A tyrosine sits in a loop at the binding site of the target, a bacterial heme NO-binding domain-containing protein, offering a ring to pack against and a hydroxyl for hydrogen bonds. The binder is a 70-residue minibinder with two helices joined by a loop. All structures and shifts in binding described here are computed, and none has been checked by experiment.

Target sequence: MADVKGKFITLAGSLMAFYETQLKKADEELFKSTGKHWDGLDPEGWYNTKIFNSFMQSYAEGSPTKDMAIVTLGKKVYPTIKASVGLPPNLKTPLDFIKFEAEGFLANHRGADVKPRKFLLSEDKHVIIQAPAPGYNPKLFEGVYLGILEMCGIRTGKVVQLKAAAKGQGTDEFDIRW

Starting binder, the first lead: GKNKLTKQEREDKLDKLEEDIKVLIALIKYLIKKLSSGEKPKPNEIKGVIEEIIDAIEQIIDILKELISS

Computed backbone of the complex, before any changes:
């Protein structure tokens, strides 16, 4: 059981805006579940992460790139936050931003299944992180980590999921290399 | 090159390259389908697809530069 603040669902909807048809379809599903459109959610309200995931999955089904559309949404999260509200100016390296993401995730989610991220390895050009994502397609967080790398000027990095809770492996775990 | 890639690093970059090429092809096919449909294309959707195509090409170029320089 996990909830997320409504402002992140609204952020995702704003990132879908170039694909108006797909956004409209996804928003119809969101409205059935919440009674509100993506841009009318309570920004500080709590919404089940499965509802948010269904919103993104409905968008991705209409996309030419399917699940890669979810990766693309993830990639845009931190650049958009930086452009709109800013990020602390002392954040410089991919590890700095990955640590900031870990804090932000915990601050903006609640529920019995919400766990802190754990860094199993933190080296230059290589991070292994346990980052449970209850209710989400983990490709969203693959995208978030890729977007962090790209924000740091690194387009050639790779994010691999080492463990998936959905496959009975106990957690979601990512290997991030650049 | 200056920063010779390990075997694993080279394989990872080739996998990323393949993935980026598949994304590029899917986006190009989508664009062709929208322009061929007989429906009036929505300018924002066309712009969005073109921007994603450009991003994919830039990623492909960056990966190729690393592979060639190694």
């Amino acid at each position: 059981m996990a909830d997320v603040k409504g402002k992140f669902i609204t952020l995702a909807g704003s990132l879908m805006a170039f694909y108006e048809t797909q956004l409209k379809k996804a928003d119809e599903e969101l409205f059935k579940s919440t009674g509100k459109h993506w841009d009318g959610l309570d920004p500080e309200g709590w919404y089940n992460t499965k509802i948010f995931n269904s919103f993104m999955q409905s968008y991705a089904e209409g996309s030419p790139t399917k699940d890669m559309a979810i990766v693309t949404l993830g990639k845009k999260v931190y650049p958009t936050i930086k452009a709109s509200v800013g990020l602390p100016p002392n954040l410089k390296t991919p590890l700095d931003f990955i640590k900031f993401e870990a804090e932000g995730f915990l601050a903006n989610h609640r529920g019995a299944d919400v766990k802190p991220r754990k860094f199993l390895l933190s080296e230059d050009k290589h991070v292994i992180i346990q980052a449970p994502a209850p209710g989400y397609n983990p490709k969203l967080f693959e995208g978030v980590y890729l977007g962090i790398l790209e924000m740091c000027g690194i387009r050639t990095g790779k994010v691999v999921q080492l463990k998936a809770a959905a496959k009975g492996q106990g957690t979601d775990e990512f290997d991030i290399r650049w | 090159g200056k920063n010779k890639l390990t075997k694993q690093e080279r394989e990872d970059k080739l996998d990323k390259l393949e993935e980026d090429i598949k994304v590029l092809i899917a986006l190009i096919k989508y664009l062709i389908k929208k322009l061929s449909s007989g429906e009036k294309p929505k300018p924002n959707e066309i712009k969005g697809v073109i921007e994603e195509i450009i991003d994919a090409i830039e990623q492909i170029i960056d990966i190729l530069k690393e592979l060639i320089s190694s």

## Trial 1: position 27

The edit p.Leu27Tyr performs about as well as the starting design in silico. On binder helix 1, leucine rests against target Thr65, and the larger tyrosine also reaches Pro64. Losses elsewhere, including binder Glu52's hydrogen bond to target Tyr19, may offset this. The edit is dropped.

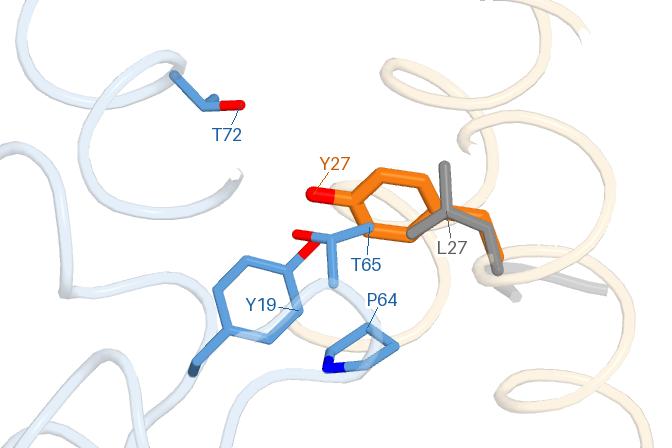
The p.Leu27Tyr edit, with the old side chain gray, the new one orange, and target Tyr19, Pro64, Thr65 and Thr72 blue. Dashes in these pictures mark polar contacts in a single prediction; the text counts only contacts that most of the models share.

## Trial 2: position 58

With p.Glu58Gln, predicted binding holds level, and the current lead stays. A salt bridge from helix 2 to target Arg155 becomes simple packing, suggesting that this negative charge is dispensable.

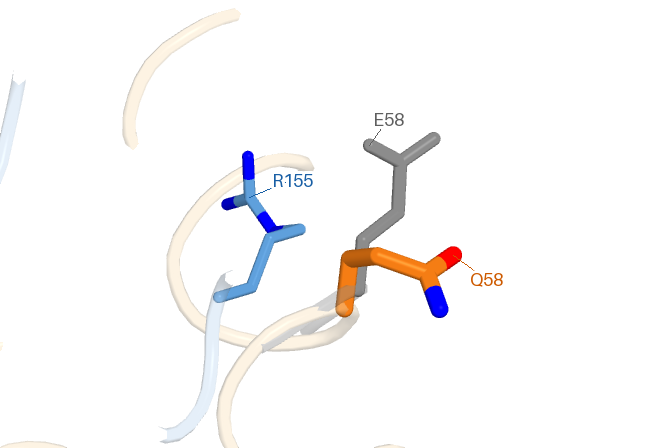
The p.Glu58Gln edit beside target Arg155.

## Trial 3: positions 42 and 47

Together, p.Lys42Arg and p.Lys47Arg make little computed difference and are set aside. Binder loop residue 42 trades a hydrogen bond to target Thr21 for packing and a salt bridge with Glu20. On helix 2, residue 47 loses its faint contact with target Phe18.

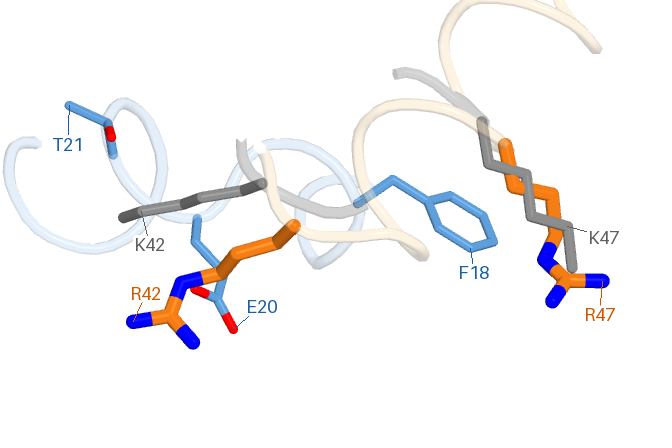
The p.Lys42Arg and p.Lys47Arg edits with target Phe18, Glu20 and Thr21.

## Trial 4: position 52

The edit p.Glu52Asp ties with the current lead in silico and is not kept. The shorter acid on helix 2 still hydrogen-bonds to target Tyr19, but exchanges packing there for a salt bridge with target Lys76, apparently an even trade.

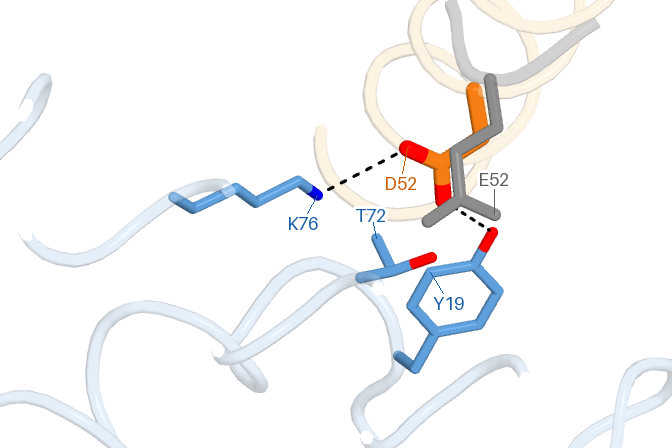
The p.Glu52Asp edit with target Tyr19, Thr72 and Lys76.

## Trial 5: positions 27 and 49

Combining p.Leu27Asn with p.Val49Tyr leaves the prediction essentially unchanged. On helix 2, Tyr49 retains valine's contact with target Tyr19, reaches Pro64 and hydrogen-bonds to Gln22. Binder Asn27, however, only grazes target Thr65, where leucine packs. The effects may cancel, and neither edit is kept.

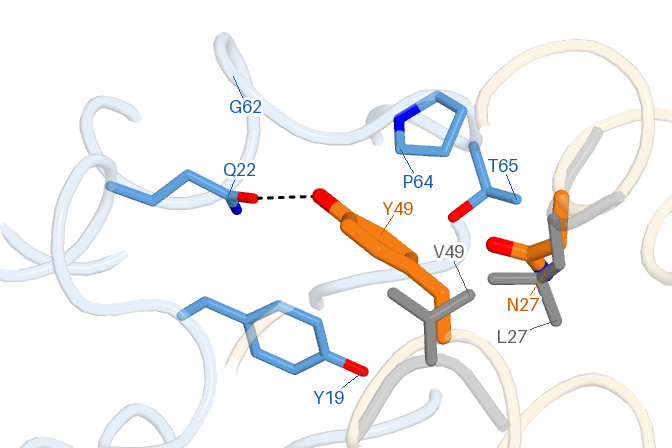
The p.Val49Tyr and p.Leu27Asn edits with target Tyr19, Gln22, Pro64 and Thr65.

## Trial 6: position 63

No clear computed change follows p.Ile63Leu, so isoleucine stays. Either hydrophobic isomer lies against target Thr156 from helix 2, and the branching seems to matter little.

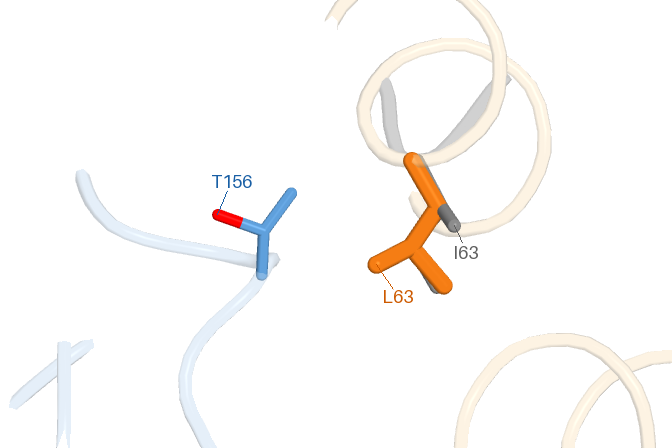
The p.Ile63Leu edit beside target Thr156.

## Trial 7: position 26

The p.Ala26Pro design outperforms the start in silico and becomes the current lead. Alanine only brushes target Pro64 and Thr65, whereas proline settles against Pro64. Among other shifts, binder Asp12 gains a salt bridge with target Arg177. Proline usually strains a helix, but here on helix 1 the fit between rings may outweigh that cost.

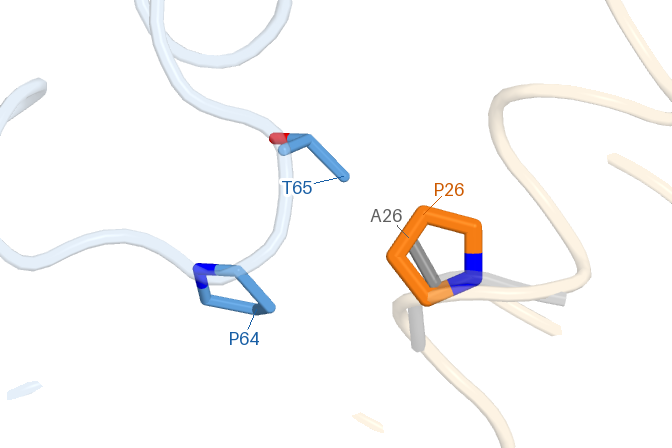
The p.Ala26Pro edit with target Pro64 and Thr65.

## Trial 8: position 59

Adding p.Gln59Thr outperforms the current lead in silico, and the edit is carried forward. Old and new side chains alike lean on target Arg155 from helix 2. The smaller threonine may make room for binder Glu58, which regains its salt bridge to that arginine, but position 59's own contacts do not explain the gain.

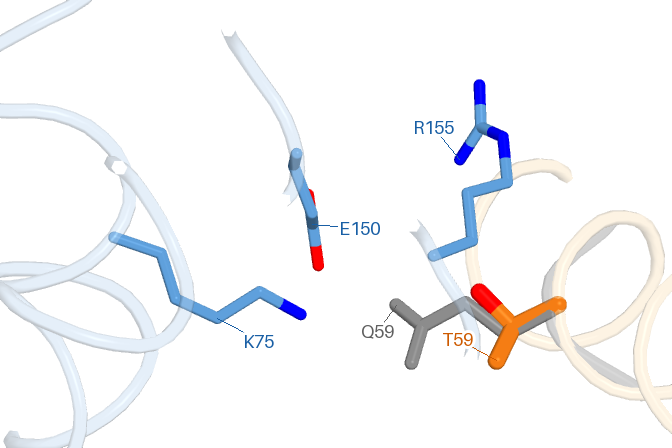
The p.Gln59Thr edit with target Lys75, Glu150 and Arg155.

## Trial 9: positions 12 and 59

The pair p.Asp12Tyr and p.Thr59Tyr comes out level in silico and is dropped. On helix 1, Tyr12 packs against target Lys158, Val160 and Arg177 and hydrogen-bonds to the Lys158 backbone. Binder Tyr59 adds contacts with target Lys75 and Glu150. Binder residues 12 and 15 lose their salt bridges, however, which may cancel the broader packing.

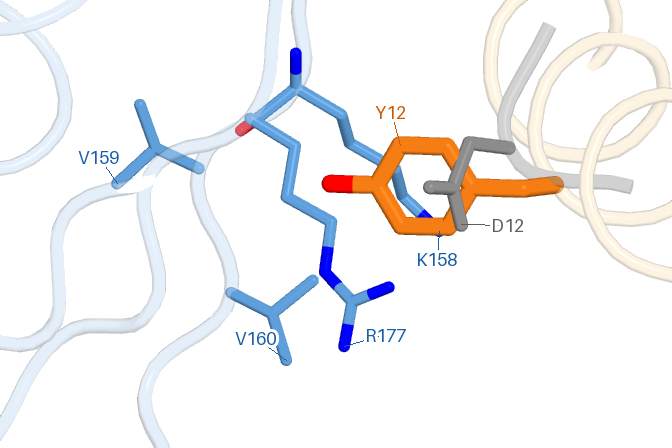
The p.Asp12Tyr edit with target Lys158, Val159, Val160 and Arg177.

## Trial 10: position 42

Predicted binding is about the same with p.Lys42Pro, and the current lead stands. The binder's loop lysine, now salt-bridged to target Glu20, gives way to a proline with no lasting contact, so that bridge probably contributes little.

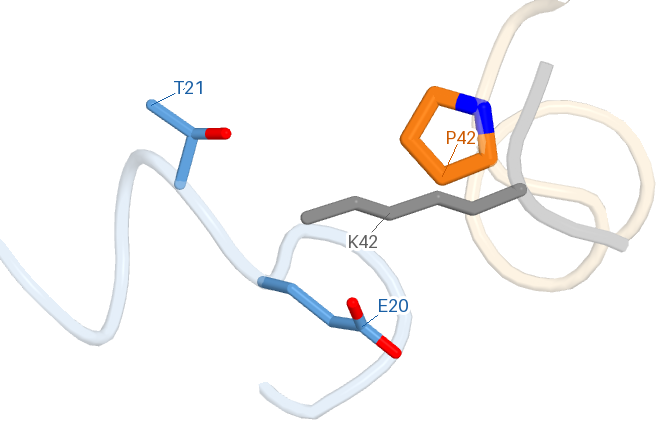
The p.Lys42Pro edit with target Glu20 and Thr21.

## Trial 11: positions 13 and 45

A design carrying p.Lys13Arg and p.Glu45Trp outperforms the current lead in silico and replaces it. On helix 1, Arg13 keeps the packing and backbone hydrogen bond with target Thr156 but loses the bond to its side chain. On helix 2, Trp45 still meets target Tyr19 but lacks glutamate's backbone bond to Phe18. Binder Tyr30 and Lys47 gain packing against target Tyr19 and Phe18, respectively. Better coverage of this aromatic patch may help, though neither edit can be credited alone.

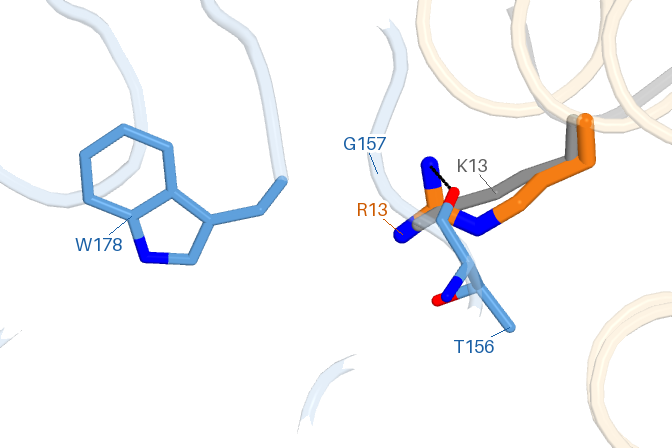
The p.Lys13Arg edit with target Thr156, Gly157 and Trp178.

## Trial 12: positions 16 and 30

With p.Lys16Tyr and p.Tyr30Leu, both on helix 1, the design underperforms in silico by a wide margin and is discarded. In the current lead, Lys16 skims target Leu146 and the Arg155–Gly157 loop, while binder Tyr30 touches target Tyr19 and Pro64 and hydrogen-bonds to Gln22. Leucine cannot make that bond, and tyrosine at 16 might crowd the loop. The variant cannot be placed reliably on the target, so the cause remains uncertain.

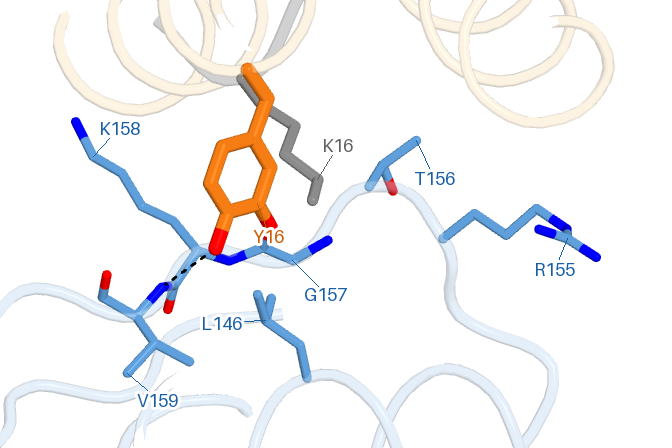
The p.Lys16Tyr edit with target Leu146 and Arg155 through Val159.

## Trial 13: positions 47 and 48

The edits p.Lys47Ser and p.Gly48Tyr greatly underperform the current lead in silico, and neither is kept. On helix 2, Ser47 loses lysine's contact with target Phe18. Binder Tyr48 touches target Tyr19, but the backbone hydrogen bonds to it from binder residues 48 and 49 vanish, as does Trp45's packing. A bulky ring replacing glycine plausibly blocks close approach, although its effect is not isolated.

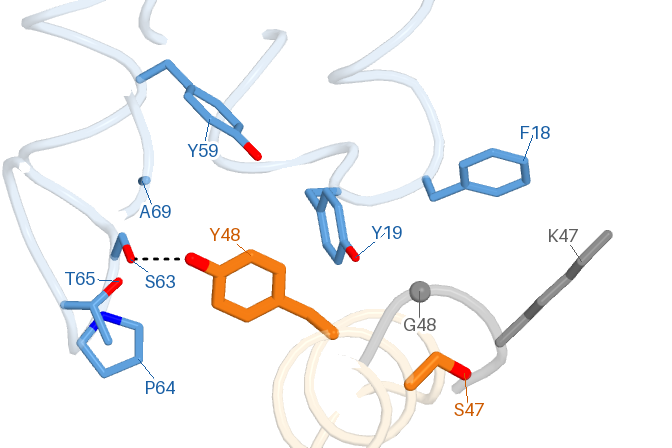
The p.Gly48Tyr and p.Lys47Ser edits amid target residues including Phe18, Tyr19, Pro64 and Thr65.

## Trial 14: positions 55 and 59

Introduced together, p.Asp55Asn and p.Thr59Asn outperform the current lead in silico and are retained. On helix 2, Asp55 pairs with target Lys75 but lies near the like-charged Glu150, whereas neutral Asn55 hydrogen-bonds to both. Binder Asn59 preserves threonine's packing against target Arg155 and adds hydrogen bonds to it and Glu150. Binder Glu52 also gains a salt bridge with target Lys76. Amides can donate and accept hydrogen bonds, which may suit this patch of mixed charge.

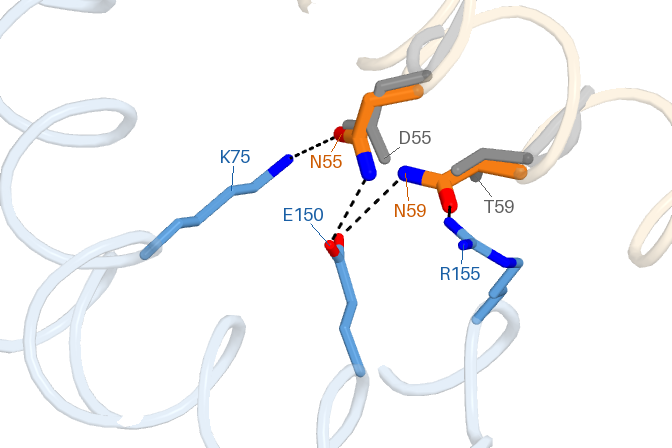
The p.Asp55Asn and p.Thr59Asn edits with target Lys75, Glu150 and Arg155.

## Trial 15: positions 52 and 55

Pairing p.Glu52Asp with p.Asn55Asp roughly matches the current lead in silico, so neither is adopted. Binder Asp52 keeps its polar contacts but stops packing against target Tyr19 and Thr72. Binder Asp55 forms salt bridges with target Lys75 and Arg155, perhaps balancing renewed repulsion from Glu150. A neutral residue at 55 therefore seems optional.

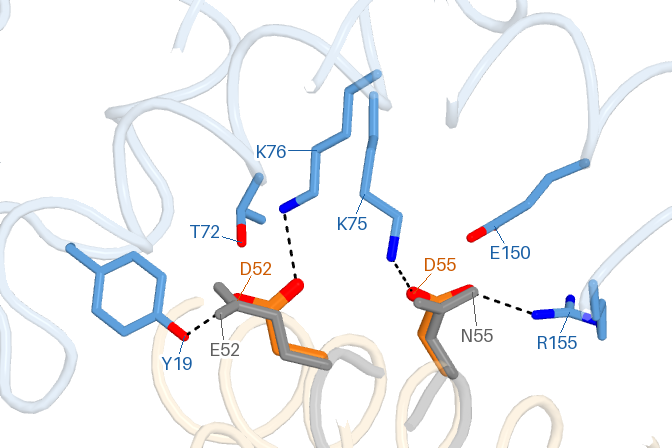
The p.Glu52Asp and p.Asn55Asp edits with target Tyr19, Thr72, Lys75, Lys76, Glu150 and Arg155.

## What the predictions favor

The best design comes from trial 14 and carries p.Lys13Arg, p.Ala26Pro, p.Glu45Trp, p.Asp55Asn and p.Gln59Asn. It far outperforms the start in silico, and its interface is modelled with confidence.

Final sequence: GKNKLTKQEREDRLDKLEEDIKVLIPLIKYLIKKLSSGEKPKPNWIKGVIEEIINAIENIIDILKELISS

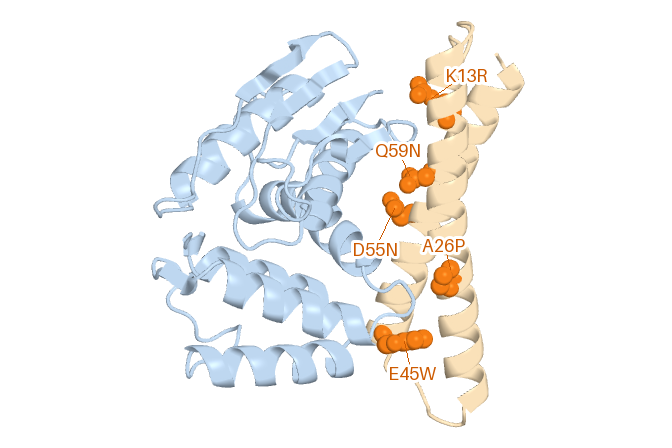
The final complex, with the target pale blue, the binder pale orange and side chains that differ from the start as orange spheres.

Around target Tyr19 and Pro64, the predictions favor close packing by rings, supplied by binder Pro26, Tyr30 and Trp45. Of these, only proline's benefit is isolated. Binder Gly48 and Val49 offer backbone hydrogen bonds to target Tyr19, and either acid at position 52 can also bond to it.

At target Lys75, Glu150 and Arg155, they favor compact polar side chains, with asparagine at binder position 59 and asparagine or aspartate at 55. Binder acids at 12 and 15 complement target Lys158, while binder Arg13 and an aliphatic residue at 63 cover target Thr156.

The combinations to avoid are added bulk at binder position 48 with loss of Lys47, and a ring at 16 with loss of Tyr30. The edits tried at binder positions 42, 58 and 63 make little difference, and extra contacts alone do not reliably improve predicted binding.